Designing a minibinder against a VRR-NUC domain-containing protein

How does a small helical protein cover a surface that mixes greasy side chains with negative charges? Nonpolar groups gain from leaving water, whereas carboxylates resist burial unless they find a polar partner. Our target, a VRR-NUC domain-containing protein from Eubacteriales, presents both within one site.

Target sequence: MTELQHQQAVIKWSKQPHIREKWPLLKLLYHIPNERKCSEVMGRLLKLAGLKRGVPDLFLPVARGEYHGLYIEMKTPTGTTSDDQDWWIIELTDQGYFCEVCHGWQSAVRVLEWYMGLGHVD

Starting binder sequence: MSDLELKQAVRGATDAYRFYSGELEAYQDYLERIGGPKGDDPETRDLKKNVRESKNILRAKLAEQRRRAREKAERNQ

Computed backbone of the complex, before any changes:
């Protein structure tokens, strides 16, 4: 499976009726626009509109436990993070978000299930 | 190591990573301004090594923090 196919599987899992009934706030899980293949002109326009290289793939803006939200960087089983991705993960962690690099969609599902089980922020 | 000691170690490692990253960025900005080499010089390589080493230390500590967080929540299920 490609990295994109893994990401699509996470989103598909999150939309299942049983999952959405158990955790309704998974409706807030979304893909952050990040680097993508496009024409040079479109790439410039997207950068001017705020597109940034290396931002994690998925964001859940739901506070749980001590965390302000959950960022997920999707990777294939053999994928590695770039320097830009490492920088974002470090900075977002320092800002109080839980950040995880997930190798495969099932790993991401386990992180999401764990995160949704944490207590509410005080 | 306690959770507090680990938190303090993460803060220190973060500061080191930010320091070396700033050193590399400043040197790269200088080279760009003067039309210098495109990053193959010995000084750039040394600065990149410092960034890489400080990043690896920080990532290991952050991985340990994530592991501890995951374990604690599992006990509360």
């Amino acid at each position: 499976m490609t990295e994109l196919q893994h990401q699509q599987a996470v989103i598909k899992w999150s939309k299942q009726p049983h999952i959405r009934e158990k955790w309704p706030l998974l409706k807030l899980l979304y893909h952050i626009p990040n680097e993508r293949k496009c024409s040079e002109v479109m790439g410039r326009l997207l950068k001017l509109a705020g597109l940034k290289r290396g931002v994690p793939d998925l964001f859940l803006p739901v506070a749980r436990g001590e965390y302000h939200g959950l960022y997920i960087e999707m990777k294939t089983p053999t994928g590695t993070t770039s320097d830009d991705q490492d920088w974002w993960i470090i900075e977002l962690t320092d800002q109080g978000y839980f950040c995880e690099v997930c190798h495969g969609w099932q790993s991401a599902v386990r992180v999401l299930e764990w995160y949704m089980g944490l207590g509410h922020v005080d | 190591m306690s959770d507090l000691e680990l938190k303090q170690a993460v803060r220190g490692a973060t500061d080191a990573y930010r320091f070396y990253s700033g050193e590399l960025e400043a040197y790269q900005d200088y080279l760009e301004r003067i039309g210098g080499p495109k990053g193959d010089d010995p000084e750039t390589r040394d600065l990149k090594k410092n960034v890489r080493e400080s990043k690896n230390i920080l990532r290991a500590k952050l991985a340990e923090q994530r592991r501890r967080a995951r374990e604690k929540a599992e006990r509360n299920q």

All structures and effects described here are computed predictions, and none has been checked by experiment.

On the target, a helical stretch carries Asp83, Asp86, Trp87, Ile90, Glu91, Thr93 and Asp94. A strand contributes Phe98, Cys99 and Glu100, and another helix adds Val111 and Trp114. The binder meets this surface with Tyr17 and Arg18 on its first helix and with a row of side chains from Lys55 to Ala73 on its second. Each variant is made from and compared with the reference, the best design so far, which at first is the starting binder.

1. Mutating binder Leu58 to Arg sharply reduces predicted binding. The leucine, on the second helix, rests against target Ile90, while the variant cannot be placed reliably on the target. A long, charged side chain is probably a poor partner for this nonpolar spot.

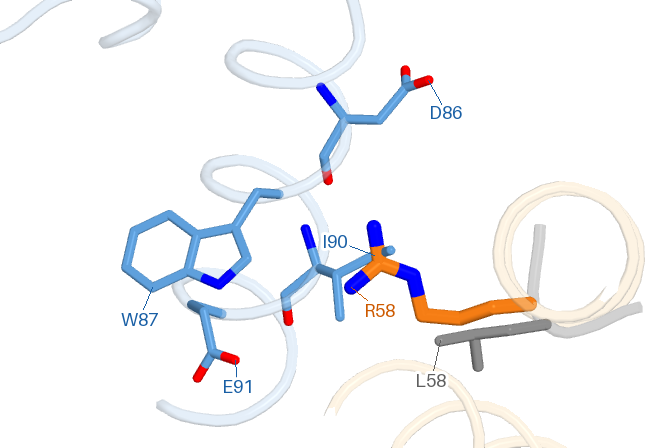
Leu58 to Arg, overlaid on the reference pose, with the old side chain in gray, the new one in orange and target Asp86, Trp87, Ile90 and Glu91 in blue. Here and below, any dashes link polar atoms that lie close in one sampled model; the text goes by what most predictions agree on, which may be fewer bonds.

2. With binder Ala69 changed to Met, the modelled interaction gets much weaker. Further along the second helix, the alanine's methyl group lies against target Trp114. Methionine yields no dependable complex despite being nonpolar, which suggests that there is little room beside the ring.

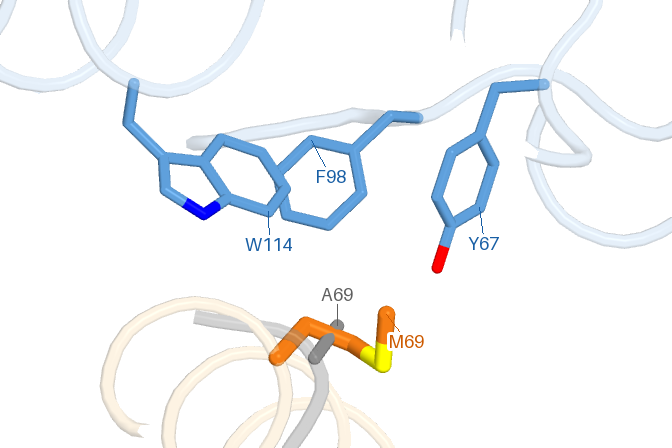
Ala69 to Met, near target Tyr67, Phe98 and Trp114.

3. Three binder mutations, Leu62 to Pro, Arg66 to Met and Ala69 to Gly, together send computed binding far down. In the reference, Leu62 grazes target Ile90 and Thr93, Arg66 leans on target Phe98 and forms a salt bridge with Glu100, and Ala69 meets target Trp114. The variant's placement is uncertain. Proline and glycine tend to destabilize helices and methionine cannot form a salt bridge, but their effects cannot be separated here.

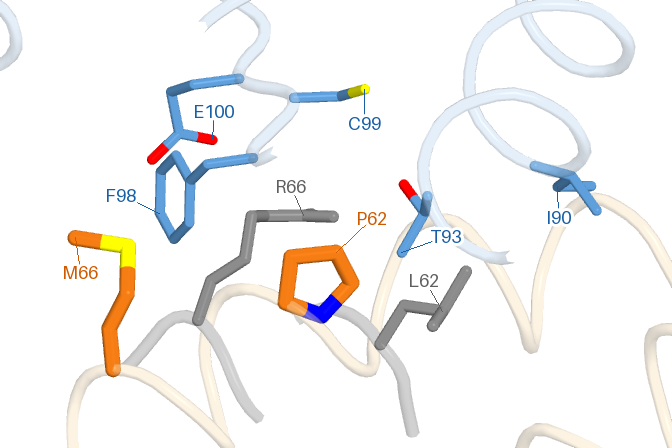
Arg66 to Met and Leu62 to Pro, overlaid on the reference pose, with target Ile90, Thr93, Phe98, Cys99 and Glu100.

4. Binder Leu58 to Asp is predicted to be very harmful. The leucine's contact with target Ile90 gives way to no well-defined arrangement. Since both charges fare badly here, the likely common cause is the loss of a nonpolar partner for the isoleucine.

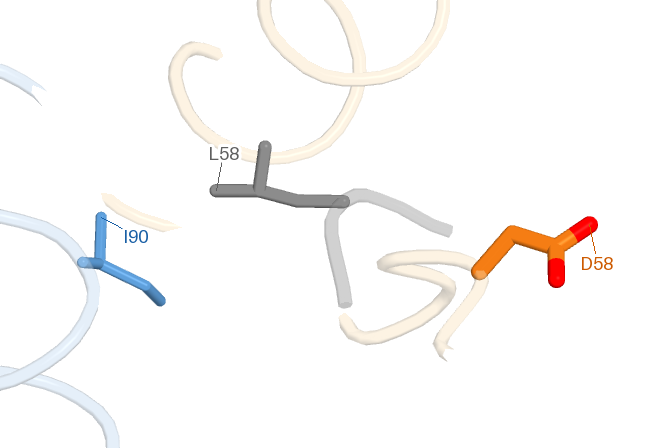
Leu58 to Asp, overlaid on the reference pose, beside target Ile90.

5. A variant combining Arg59 to Pro, Leu62 to Lys and Arg66 to Lys is expected to be a far weaker binder. The two arginines originally pair with target Asp86 and Glu100, respectively, and the leucine skims target Ile90 and Thr93. No trustworthy complex emerges after the change. Proline may distort the second helix, although either lysine could also contribute.

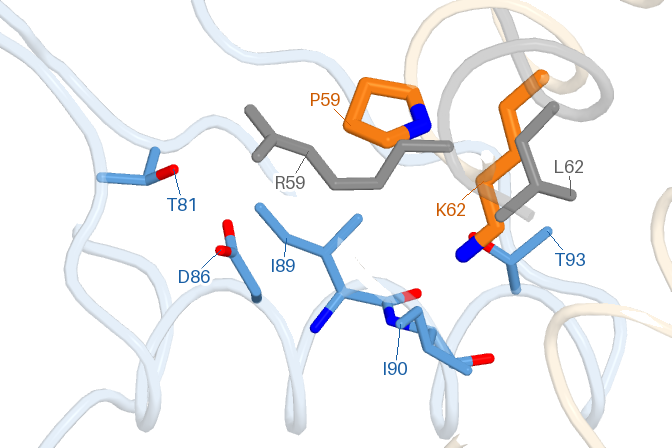
Arg59 to Pro and Leu62 to Lys, overlaid on the reference pose, near target Asp86, Ile90 and Thr93.

6. Changing binder Ala69 to Val greatly reduces predicted binding. Where alanine fits against target Trp114, valine leaves the binder without a settled position. Valine is less suited to helices, but the similar result with methionine points to bulk as the shared problem.

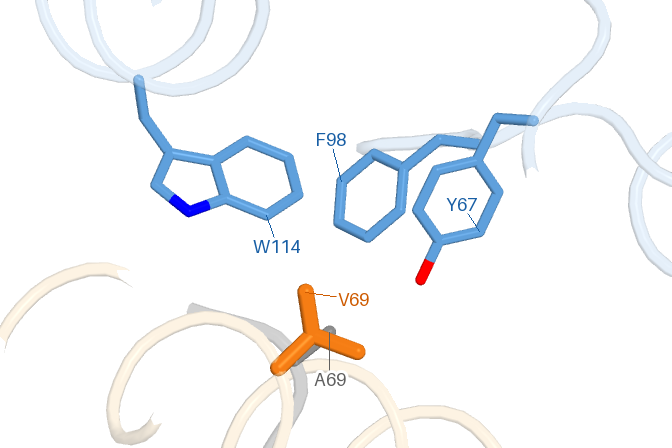
Ala69 to Val, overlaid on the reference pose, with target Tyr67, Phe98 and Trp114.

7. When the binder takes Leu58 to Trp, Arg59 to Lys and Arg66 to Pro together, computed binding goes down steeply. The original residues reach target Ile90, Asp86, Phe98 and Glu100, while the new contacts cannot be read with confidence. A proline within the helix and an oversized tryptophan are both plausible causes, though neither is tested alone.

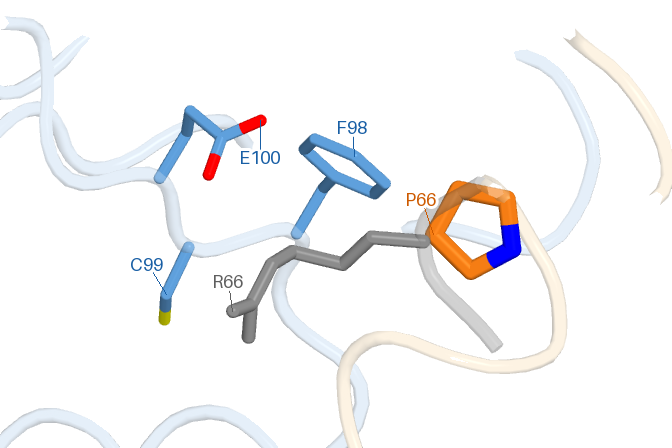
Arg66 to Pro, overlaid on the reference pose, facing target Phe98, Cys99 and Glu100.

8. Binder Arg66 to Tyr makes the modelled interaction much weaker. Arginine offers the target strand both a contact with Phe98 and a charge for Glu100, whereas the tyrosine variant has no reliable docking arrangement. Its broad, rigid ring may fit poorly against the strand. The starting binder is still the reference.

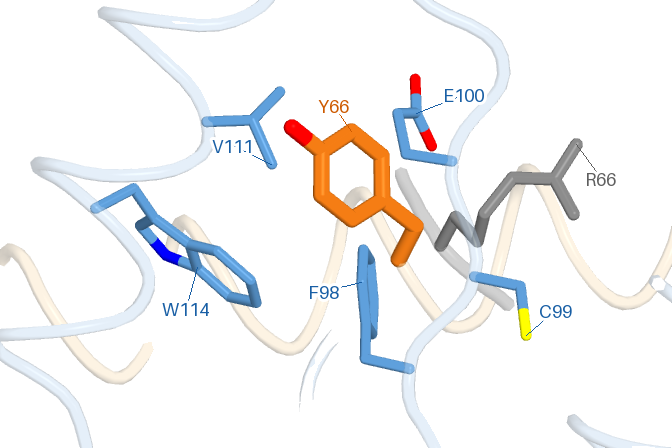
Arg66 to Tyr, with target Phe98, Cys99, Glu100, Val111 and Trp114.

9. With binder Arg59 changed to Lys, predicted binding is improved. Both side chains lie against target Asp86 and form a salt bridge with it, so the contacts do not explain the gain. The same mutation is present in variant 7, a reminder that a combination says little about its individual members. Lys59 is carried forward in the new reference.

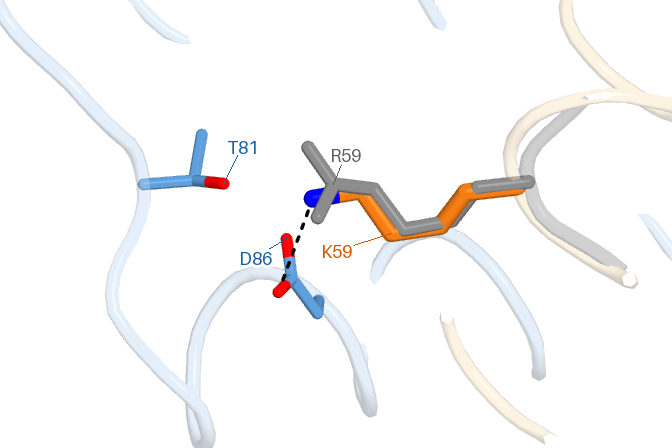
Arg59 to Lys, near target Thr81 and Asp86.

10. Mutating binder Arg66 to Asn makes the modelled interaction stronger. The salt bridge to target Glu100 becomes a hydrogen bond, the contact with Phe98 remains, and a hydrogen bond forms to the backbone of target Cys99. A compact amide seems to match this strand better than a long arginine or a bulky tyrosine, so a positive charge appears dispensable here. This variant becomes the reference.

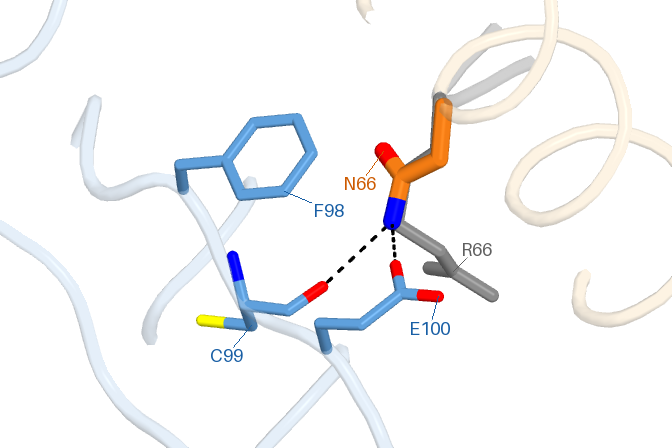
Arg66 to Asn, facing target Phe98, Cys99 and Glu100.

11. Binder Tyr20 to His leaves predicted binding essentially unchanged. Neither side chain at this first-helix position keeps a steady hold on the target, which probably explains the indifference. The reference retains Tyr20.

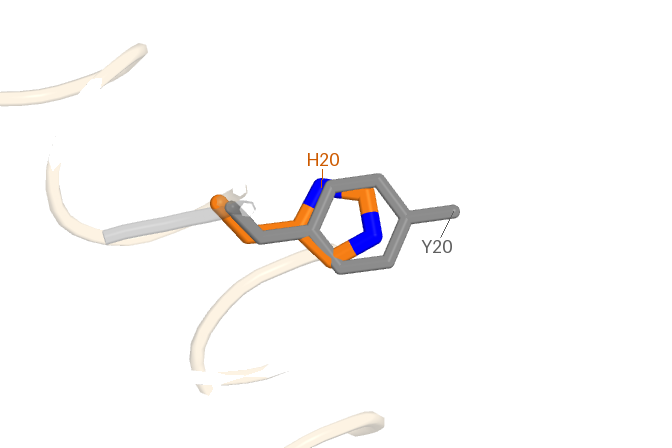
Tyr20 to His, with no target residue close enough to be drawn.

12. The binder mutations Arg70 to Tyr, Arg75 to Tyr and Gln77 to Asn are together predicted to be helpful. Arg70 pairs with target Glu100 in the starting design, but in the current reference it only lies against target Phe98, Val111 and Trp114. Tyr70 keeps both aromatic neighbours, gives up Val111 and hydrogen-bonds to Glu100, a natural use of a ring bearing a hydroxyl. Binder position 75 has no lasting contact before or after, and loop position 77 loses only a faint touch on target Trp114 and Gly117. Tyr70 is thus the likeliest contributor, though no variant isolates it. All three mutations enter the reference.

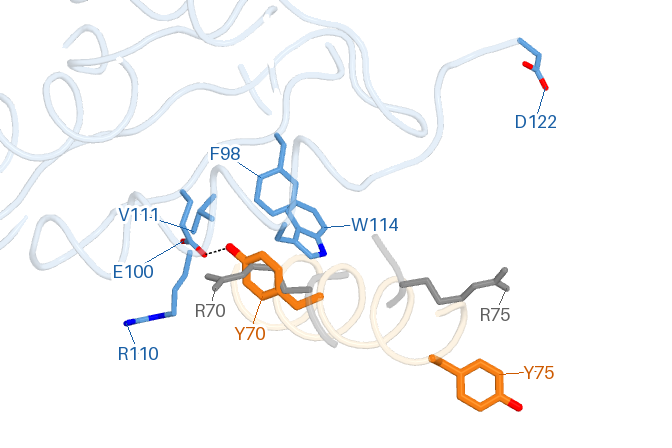
Arg70 to Tyr and Arg75 to Tyr, with target residues including Phe98, Glu100, Val111 and Trp114.

13. When binder Lys55 is changed to Gly, computed binding goes down. This second-helix lysine bridges target Asp83 and Asp86, and glycine reaches neither. Binder Arg52 picks up a salt bridge to Asp83, apparently without making up the loss, and glycine may also loosen the helix. Lys55 stays.

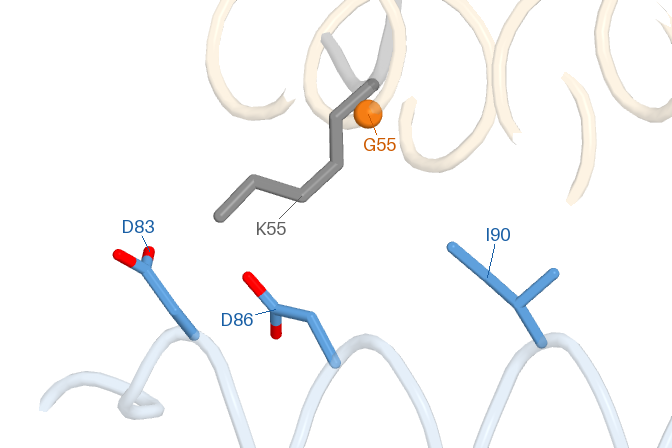
Lys55 to Gly, near target Asp83, Asp86 and Ile90.

14. Combining Arg18 to His, Leu58 to Asp and Tyr70 to Phe is expected to give a much weaker binder. Arg18 forms salt bridges with target Glu91 and Asp94, whereas histidine touches and hydrogen-bonds to Glu91 alone. Asp58 still meets target Ile90, now setting a charge against it. Phe70 lies against target Phe98, Glu100, Val111 and Trp114 but lacks the hydrogen bond to Glu100. Elsewhere, binder Arg11 gains a salt bridge to target Asp94, and binder Leu62 settles onto Ile90 and Thr93. Variant 4 makes Asp58 a strong suspect, although the lost polar bonds may matter too. None of these mutations is kept.

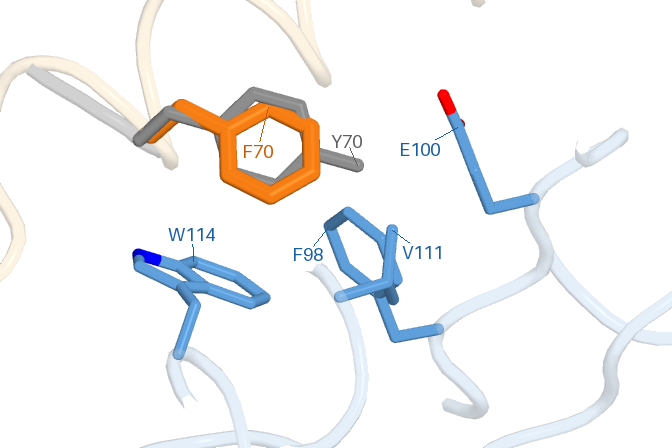
Tyr70 to Phe, among target Phe98, Glu100, Val111 and Trp114.

15. Binder Lys55 to Arg is predicted to be harmless, with no clear gain. Arginine preserves the salt bridges to target Asp83 and Asp86 and adds close contact with Asp83. Taken with the glycine result, this suggests that a positive charge within reach of the aspartates matters more than its shape. The reference keeps lysine.

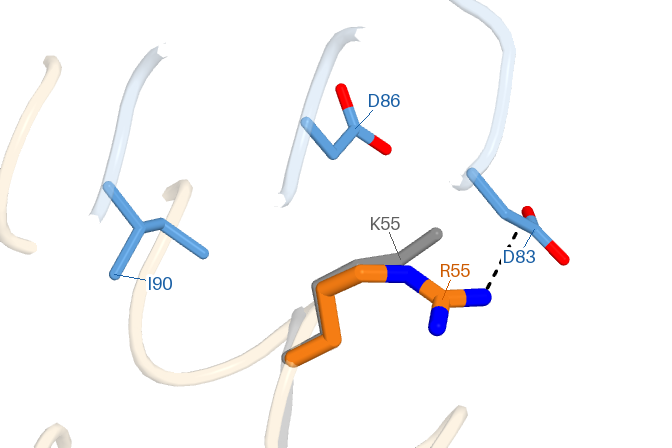
Lys55 to Arg, near target Asp83, Asp86 and Ile90.

16. With binder Tyr17 changed to Ala, the modelled interaction gets far weaker. The tyrosine extends from the first helix to cover target Trp87 and Ile90, while alanine only brushes Trp87. Binder Lys55 also loses its contact and salt bridge with target Asp86. The ring may therefore both bury nonpolar surface and help hold the neighbouring helix in position. Tyr17 is retained.

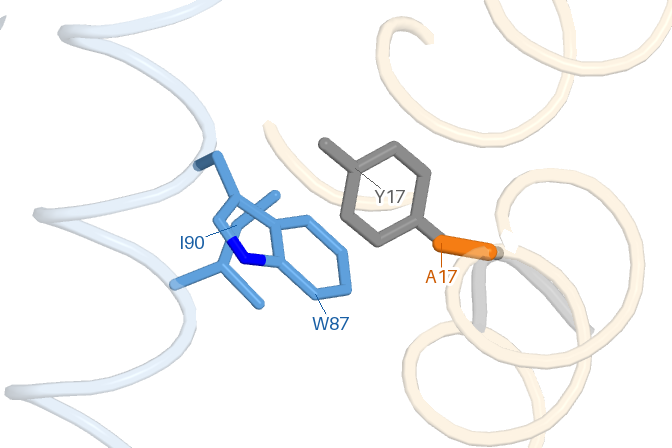
Tyr17 to Ala, beside target Trp87 and Ile90.

17. Mutating binder Leu62 to Tyr reduces predicted binding. Leucine only skims target Ile90 and Thr93, whereas tyrosine presses against both and hydrogen-bonds to the Ile90 backbone. Binder Arg11 also gains a salt bridge to target Asp94. These contacts do not account for the decline, so a fuller-looking interface is no guarantee of a better prediction. Leu62 stays.

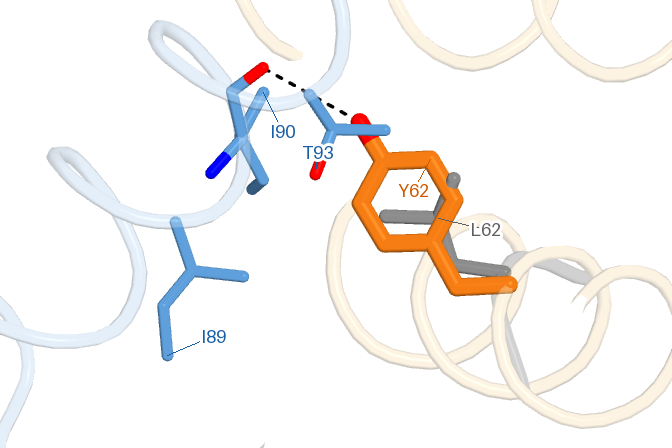
Leu62 to Tyr, with target Ile89, Ile90 and Thr93.

The best design overall is variant 12, which carries Arg59 to Lys, Arg66 to Asn, Arg70 to Tyr, Arg75 to Tyr and Gln77 to Asn. Its predicted binding is greatly improved over the start, and its interface is modelled with confidence.

Final binder sequence: MSDLELKQAVRGATDAYRFYSGELEAYQDYLERIGGPKGDDPETRDLKKNVRESKNILKAKLAEQNRRAYEKAEYNN

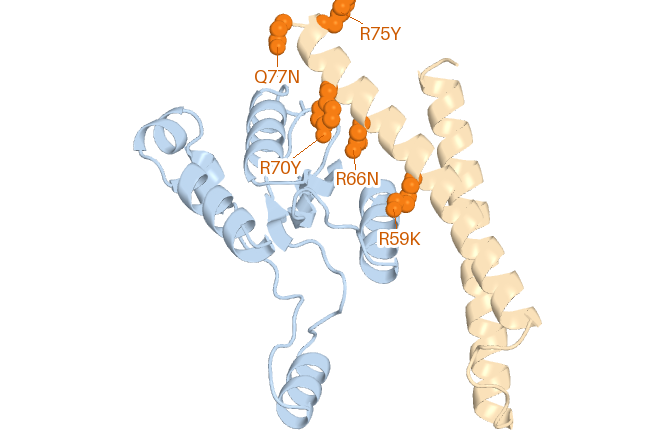
The whole final complex, with the target in pale blue, the binder in pale orange and the side chains that differ from the start as orange spheres.

What does this target want from a binder? Along its acidic helix, the predictions favor a nonpolar centre flanked by positive charges. Binder Tyr17 supplies a large ring for target Trp87 and Ile90, and binder Leu58 supplies an aliphatic partner for Ile90. Lysine or arginine at binder position 55 serves target Asp83 and Asp86, and lysine is preferred to arginine at 59. Binder Arg18 pairs with target Glu91 and Asp94, though its contribution is never tested alone.

Across the strand and the aromatic patch, the predictions favor a close fit with well-placed hydrogen bonds. In the final design, binder Asn66 touches target Phe98 and bonds to the Cys99 backbone. Binder Tyr70, favored as part of a combination, meets target Phe98 and Trp114 and takes over the hydrogen bond to Glu100. The binder's small Ala69 and Ala73 lie against Trp114.

The predictions argue against a charge at binder position 58, anything bulkier than alanine at 69, tyrosine at 62 or 66, and stripping the side chain at 17 or 55. Proline in the second helix also looks best avoided, although that evidence comes only from combined mutations.